# An antibody Fv against a Desulfobacca DUF2007 protein

The starting Fv covered a largely hydrophobic helical face of the DUF2007 domain-containing protein from Desulfobacca, along with a neighboring strand and an acidic stretch near the C-terminus. All structures and binding effects described here were computed, not measured.

Target: MNLDDAIVLETFTNYIAAEMTAGLLESEGVEARVVTDDGGGMYPSLRLTLGVRLMVYREDEARAREILAAMAEVPETDEAS

Starting design: VH: QVQLVQSGAEVKKPGSSVKVSCKASGGSSRYLIISWVRQAPGQGLEWMGWIFPILGFPNYAQKFQGRVIITADESSNTAYMELNSLKSEDTAVYYCAKLYWKLVLSGGSYFDAYVDIWGQGTMVTVSS VL: DIVLTQTPLSLPVSLGDQASISCRSSQSLQDSNGNNLLHWYLQKPGQSPKLLIYKASNRASGVPDRFSGSGSGTDFTLKISRVEAEDLGVYFCSQQLPFFHLTFGAGTKLELK

Binder residues are marked HC (heavy chain) or LC (light chain), and unmarked residues belong to the target. Numbering is sequential along each chain.

## The helical face and acidic tail

Design 1 combined HC I54R, HC F111S and LC F99L. Originally, HC I54 lay against G23 and L24, HC F111 against A17, M20 and L24, and LC F99 against N14. Predicted binding worsened sharply, and no reliable pose emerged. Putting polar groups on a hydrophobic helix was a plausible cause, though no edit was isolated.

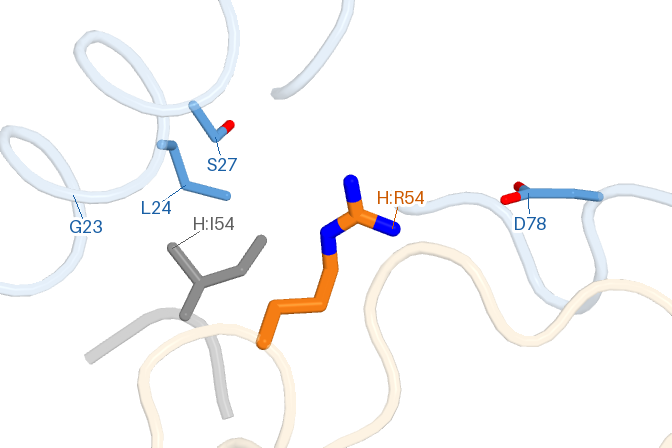
HC I54R, laid onto the earlier pose, with the old side chain gray, the new one orange, and target G23, L24, S27 and D78 blue. Only one of the repeated predictions is pictured each time, with dashes for its possible hydrogen bonds; the discussion ignores those that don't recur across predictions.

Design 2 made HC Y100H, replacing a tyrosine that grazed E76. The modelled effect on binding was favorable, and this design became the incumbent. The histidine hydrogen-bonded to the P75 backbone and rested against E76. The pose shifted, adding a salt bridge from HC R30 to E28 while HC W50 left I16 and M20. The smaller, polar ring probably fitted the tail better.

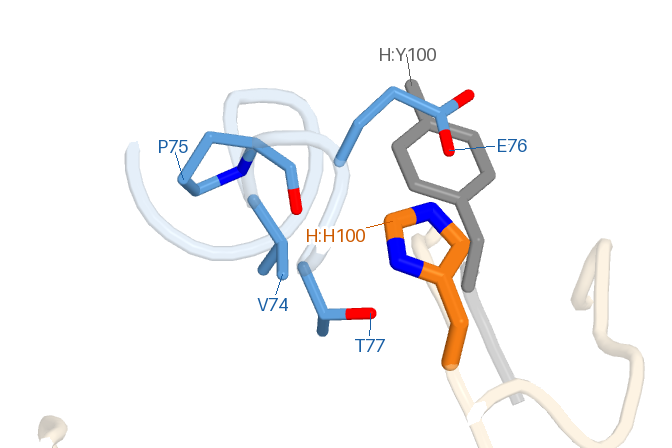
HC Y100H beside target V74, P75, E76 and T77.

## CDR-H3 beside the strand

Design 3 made HC G107A, where the glycine brushed T11. The computed outcome was no real change in binding, and the edit was not kept. Alanine touched T11 just as lightly, suggesting room for a methyl group but little for it to bury.

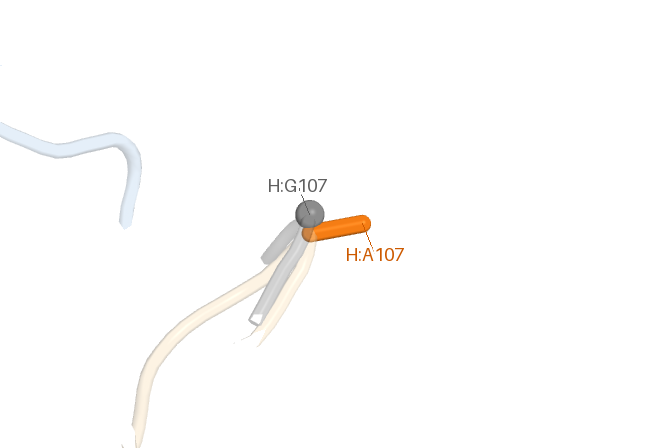
HC G107A, with no target residue close enough to draw.

Design 4 made HC G108P at a glycine that skimmed T11, F12 and T13. Predicted binding was down against the incumbent. Proline made no lasting contact, and nearby packing rearranged: HC L103 lost F12 and HC L105 lost E10, while HC Y110 gained F12. Its rigid backbone may have distorted the loop.

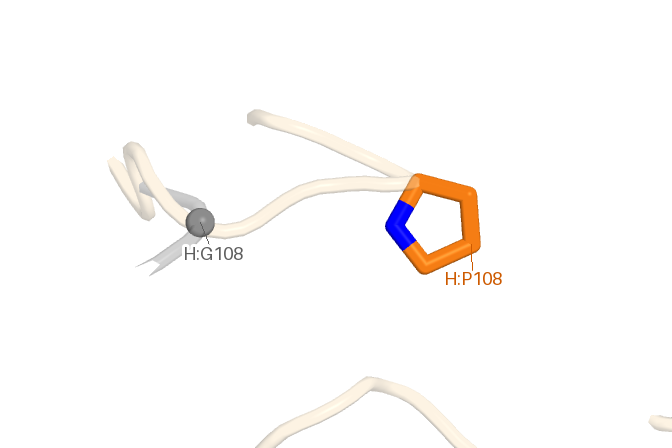
HC G108P, with the old binder laid onto the new pose.

## The light-chain rim

Design 5 combined LC S28N, LC Y54N and LC S61Y. Of the original residues, only LC Y54 engaged the target, at E76. According to the prediction, the Fv held the target no better or worse, so the incumbent stayed. The E76 contact vanished and LC Y61 grazed E79, suggesting that this rim contributed little.

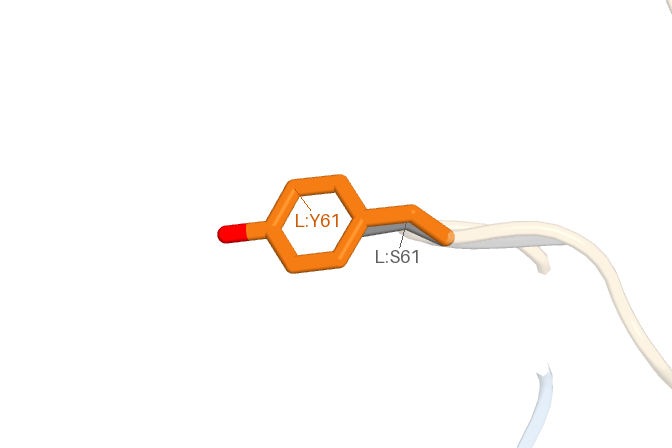
LC S61Y, with the old binder laid onto the new pose.

Design 6 made LC L97M at a CDR-L3 position without steady target contact. Modelled binding held, and the edit was set aside. Methionine also found no partner, which probably explained the tolerance.

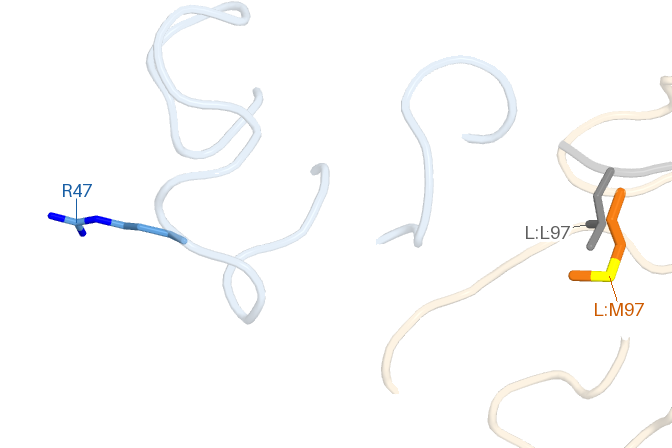
LC L97M with target R47.

## The heavy-chain loops over the helices

Design 7 combined HC F52L, HC I54K and HC G108P. HC F52 had covered M20 and L24, HC I54 had brushed L24 and S27, and HC G108 had skimmed the strand. The predicted effect on binding was strongly detrimental. HC L52 made only glancing contact, HC K54 lay against S27, and HC S109 lost its hydrogen bonds to E10 and the T11 backbone. The drop exceeded that with proline alone, implicating one or both CDR-H2 edits in this combination.

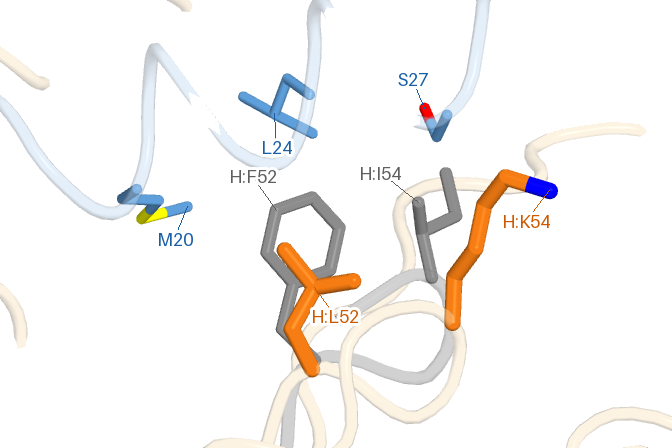
HC F52L and HC I54K beside target M20, L24 and S27.

Design 8 made HC L103K. The leucine had nestled among F12, L68 and M71, with a backbone hydrogen bond to M71. The computed outcome was a large loss of binding, and the Fv could not be placed with confidence. This hydrophobic pocket probably could not accommodate a charged amine.

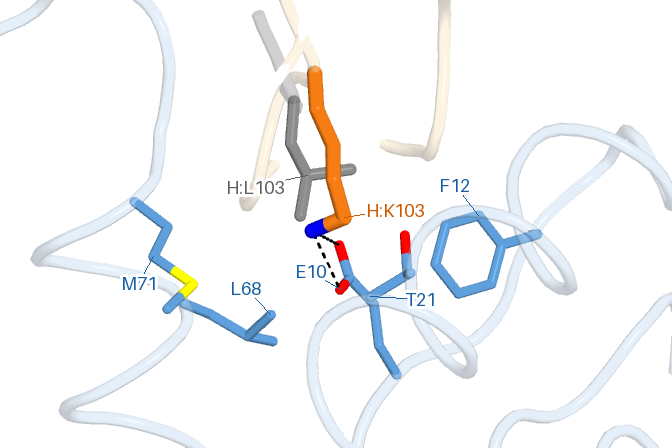
HC L103K with target E10, F12, T21, L68 and M71.

Design 9 combined HC Y31R, HC F52L and HC F57M. HC Y31 had touched L24, HC F52 had covered M20 and L24, and HC F57 had no steady partner. Predicted binding was up against the incumbent, and all three edits were carried forward. HC R31 reached V74, HC L52 kept both helix contacts, and HC M57 stayed clear. Elsewhere, HC W50 regained M20, HC L55 reached L24, and HC H100 hydrogen-bonded to D78. The loops may have settled more closely, but no single edit could be credited.

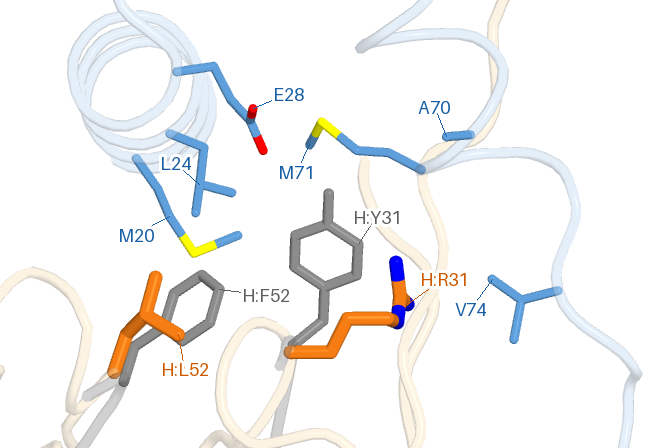
HC F52L and HC Y31R with target M20, L24, E28, M71 and V74.

Design 10 combined HC R31Y, HC L55T and LC F99I. HC R31 had contacted V74, HC L55 had covered G23 and L24, and LC F99 had spanned N14, I16, A17 and M20. The prediction left the Fv no better or worse at holding the target, and the incumbent stayed. The restored tyrosine met L24 and hydrogen-bonded to E28, while HC T55 lost L24 and LC I99 lost M20. Gains and losses may have cancelled.

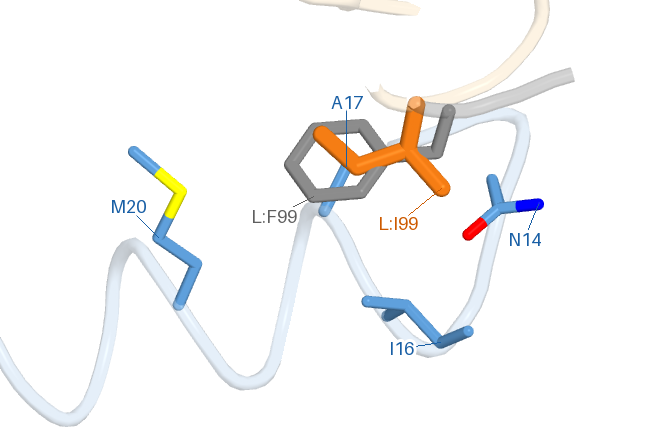
LC F99I beside target N14, I16, A17 and M20.

## The strand edge and adjoining helix

Design 11 made HC S109P. The serine had hydrogen-bonded to E10, rested on E10 and F12, and paired its backbone with T11 and T13. Predicted binding worsened greatly, leaving no dependable pose. Proline lacks both the hydroxyl and the backbone NH, so it probably broke the pairing with the strand.

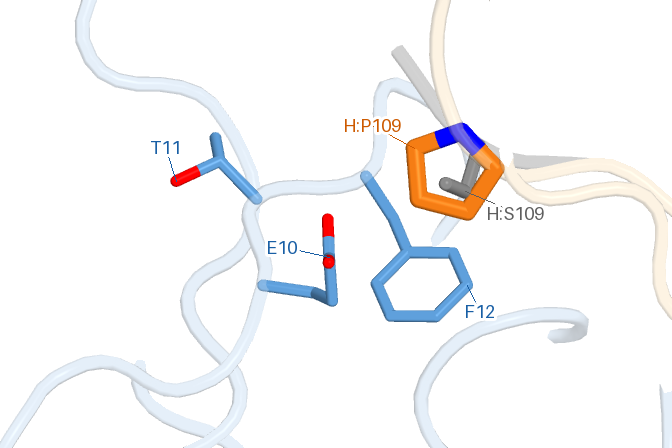
HC S109P beside target E10, T11 and F12.

Design 12 made LC F100D, removing a ring that leaned on M20. The modelled effect on binding was neutral, and the edit was not kept. Aspartate hydrogen-bonded to N14 and contacted I16, while LC F99 lost both residues. This edge apparently allowed a polar contact to replace a hydrophobic one.

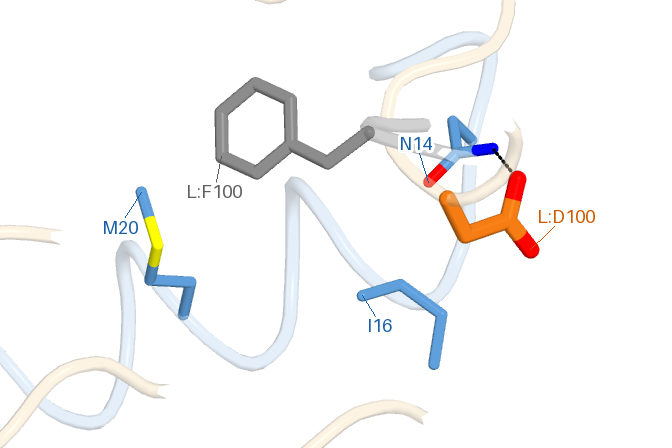
LC F100D beside target N14, I16 and M20.

## The CDR3 loops and their surroundings

Design 13 combined HC L103F, HC L105D and HC S106R. HC L103 had filled the pocket of F12, L68, M71 and A72, HC L105 had lain against E10 and A72, and HC S106 had grazed E10. The computed outcome was a large loss of binding, with no trustworthy pose. Crowding of the pocket or repulsion between aspartate and E10 could have been responsible.

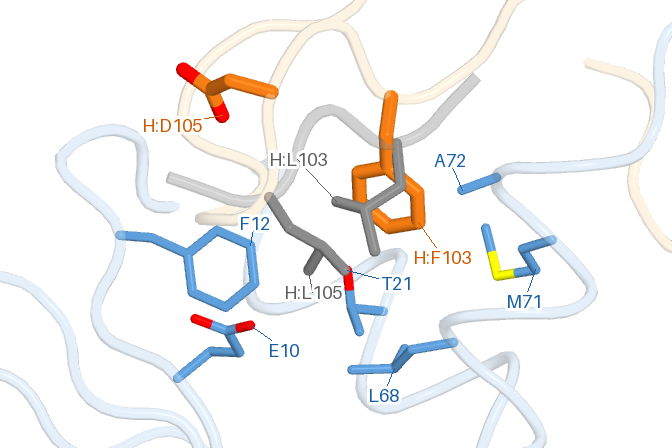
HC L103F and HC L105D with target E10, F12, L68, M71 and A72.

Design 14 made LC P98E at a proline that brushed N14. Predicted binding was flat against the incumbent, which stayed. Glutamate formed no lasting contact, so its charge probably remained in solvent.

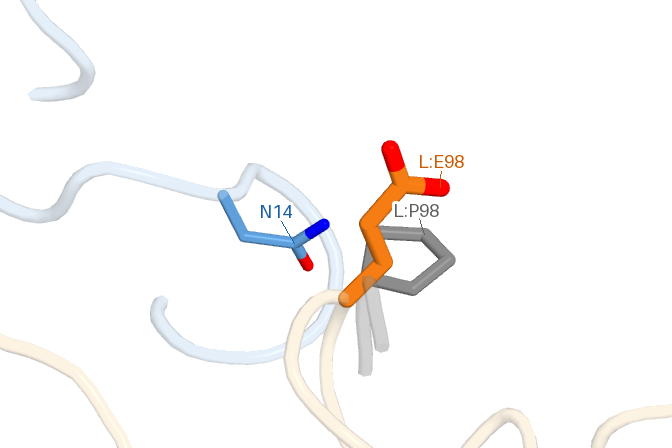
LC P98E near target N14.

Design 15 made HC V115I, where valine had no steady target contact. According to the prediction, the Fv held the target about as well as before, and the edit was dropped. Isoleucine likewise found no partner, so its extra carbon apparently added nothing.

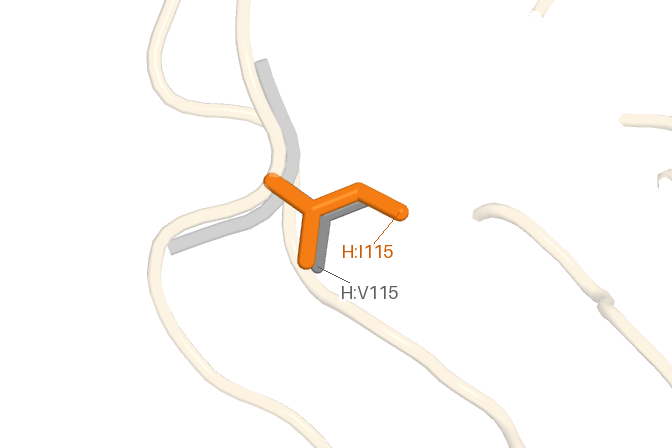
HC V115I, with no target residue close enough to draw.

Design 16 combined HC L105H, HC S109T and HC F111L. HC L105 had contacted E10 and A72, HC S109 had paired with the strand, and HC F111 had covered A17, M20 and M71. Modelled binding worsened severely, and the pose was too uncertain to read contacts from. A branched residue at the strand or reduced hydrophobic packing on either side may have unseated CDR-H3.

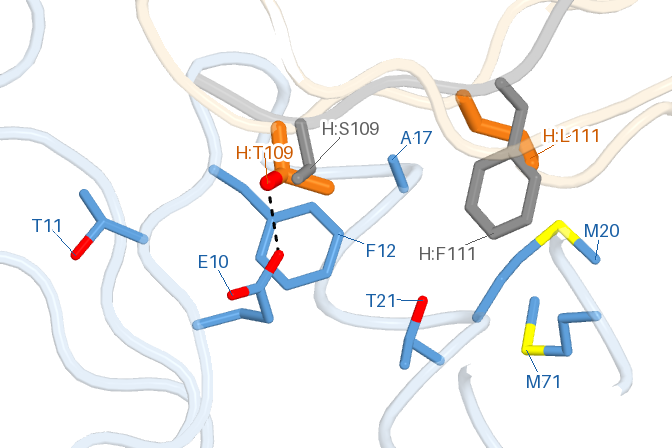
HC S109T and HC F111L with target E10, T11, F12, A17, M20 and M71.

Design 17 combined HC L55F, HC F111W and LC S61D. HC L55 had covered G23 and L24, HC F111 had bridged A17, M20 and M71, and LC S61 had hydrogen-bonded to E79. The predicted effect on binding was strongly detrimental. HC W111 gained a hydrogen bond to T21 but lost M71, HC F55 traded L24 for M20, and LC D61 lost E79. The pose shifted, breaking the bonds from HC R30 to S27 and E28 and from HC H100 to P75. The larger rings may have displaced the Fv, and the acidic tail may have repelled the aspartate.

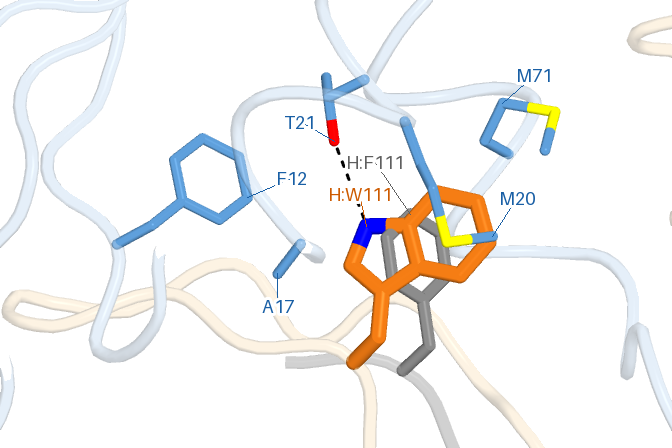
HC F111W with target F12, A17, M20, T21 and M71.

## The whole interface

The best overall was design 9, carrying HC Y31R, HC F52L, HC F57M and HC Y100H. It was predicted to bind far better than the start, with a confidently modelled interface.

Final design: VH: QVQLVQSGAEVKKPGSSVKVSCKASGGSSRRLIISWVRQAPGQGLEWMGWILPILGMPNYAQKFQGRVIITADESSNTAYMELNSLKSEDTAVYYCAKLHWKLVLSGGSYFDAYVDIWGQGTMVTVSS VL: DIVLTQTPLSLPVSLGDQASISCRSSQSLQDSNGNNLLHWYLQKPGQSPKLLIYKASNRASGVPDRFSGSGSGTDFTLKISRVEAEDLGVYFCSQQLPFFHLTFGAGTKLELK

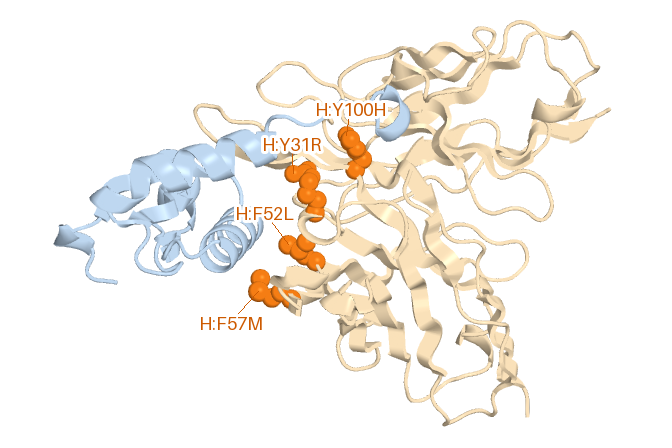
The final complex, with the target pale blue, the binder pale orange, and side chains that differ from the start as orange spheres.

The predictions favored a binder anchored by CDR-H3, with leucine at HC 103 in the pocket of F12, L68 and M71, and serine at HC 109 paired with the strand. Phenylalanine at HC 111 also appeared preferable, although it was only ever changed alongside other residues. Around these anchors, the best model covered M20 and L24 with hydrophobic side chains, met the tail backbone with histidine at HC 100, and paired basic residues with E28, E76 and D78.

The predictions argued against lysine at HC 103 and proline at HC 108 or HC 109. Less certainly, since the evidence came from combined edits, they disfavored a positive charge at HC 54 and polar residues at HC 105. The light-chain rim tolerated varied chemistry but offered no predicted gain.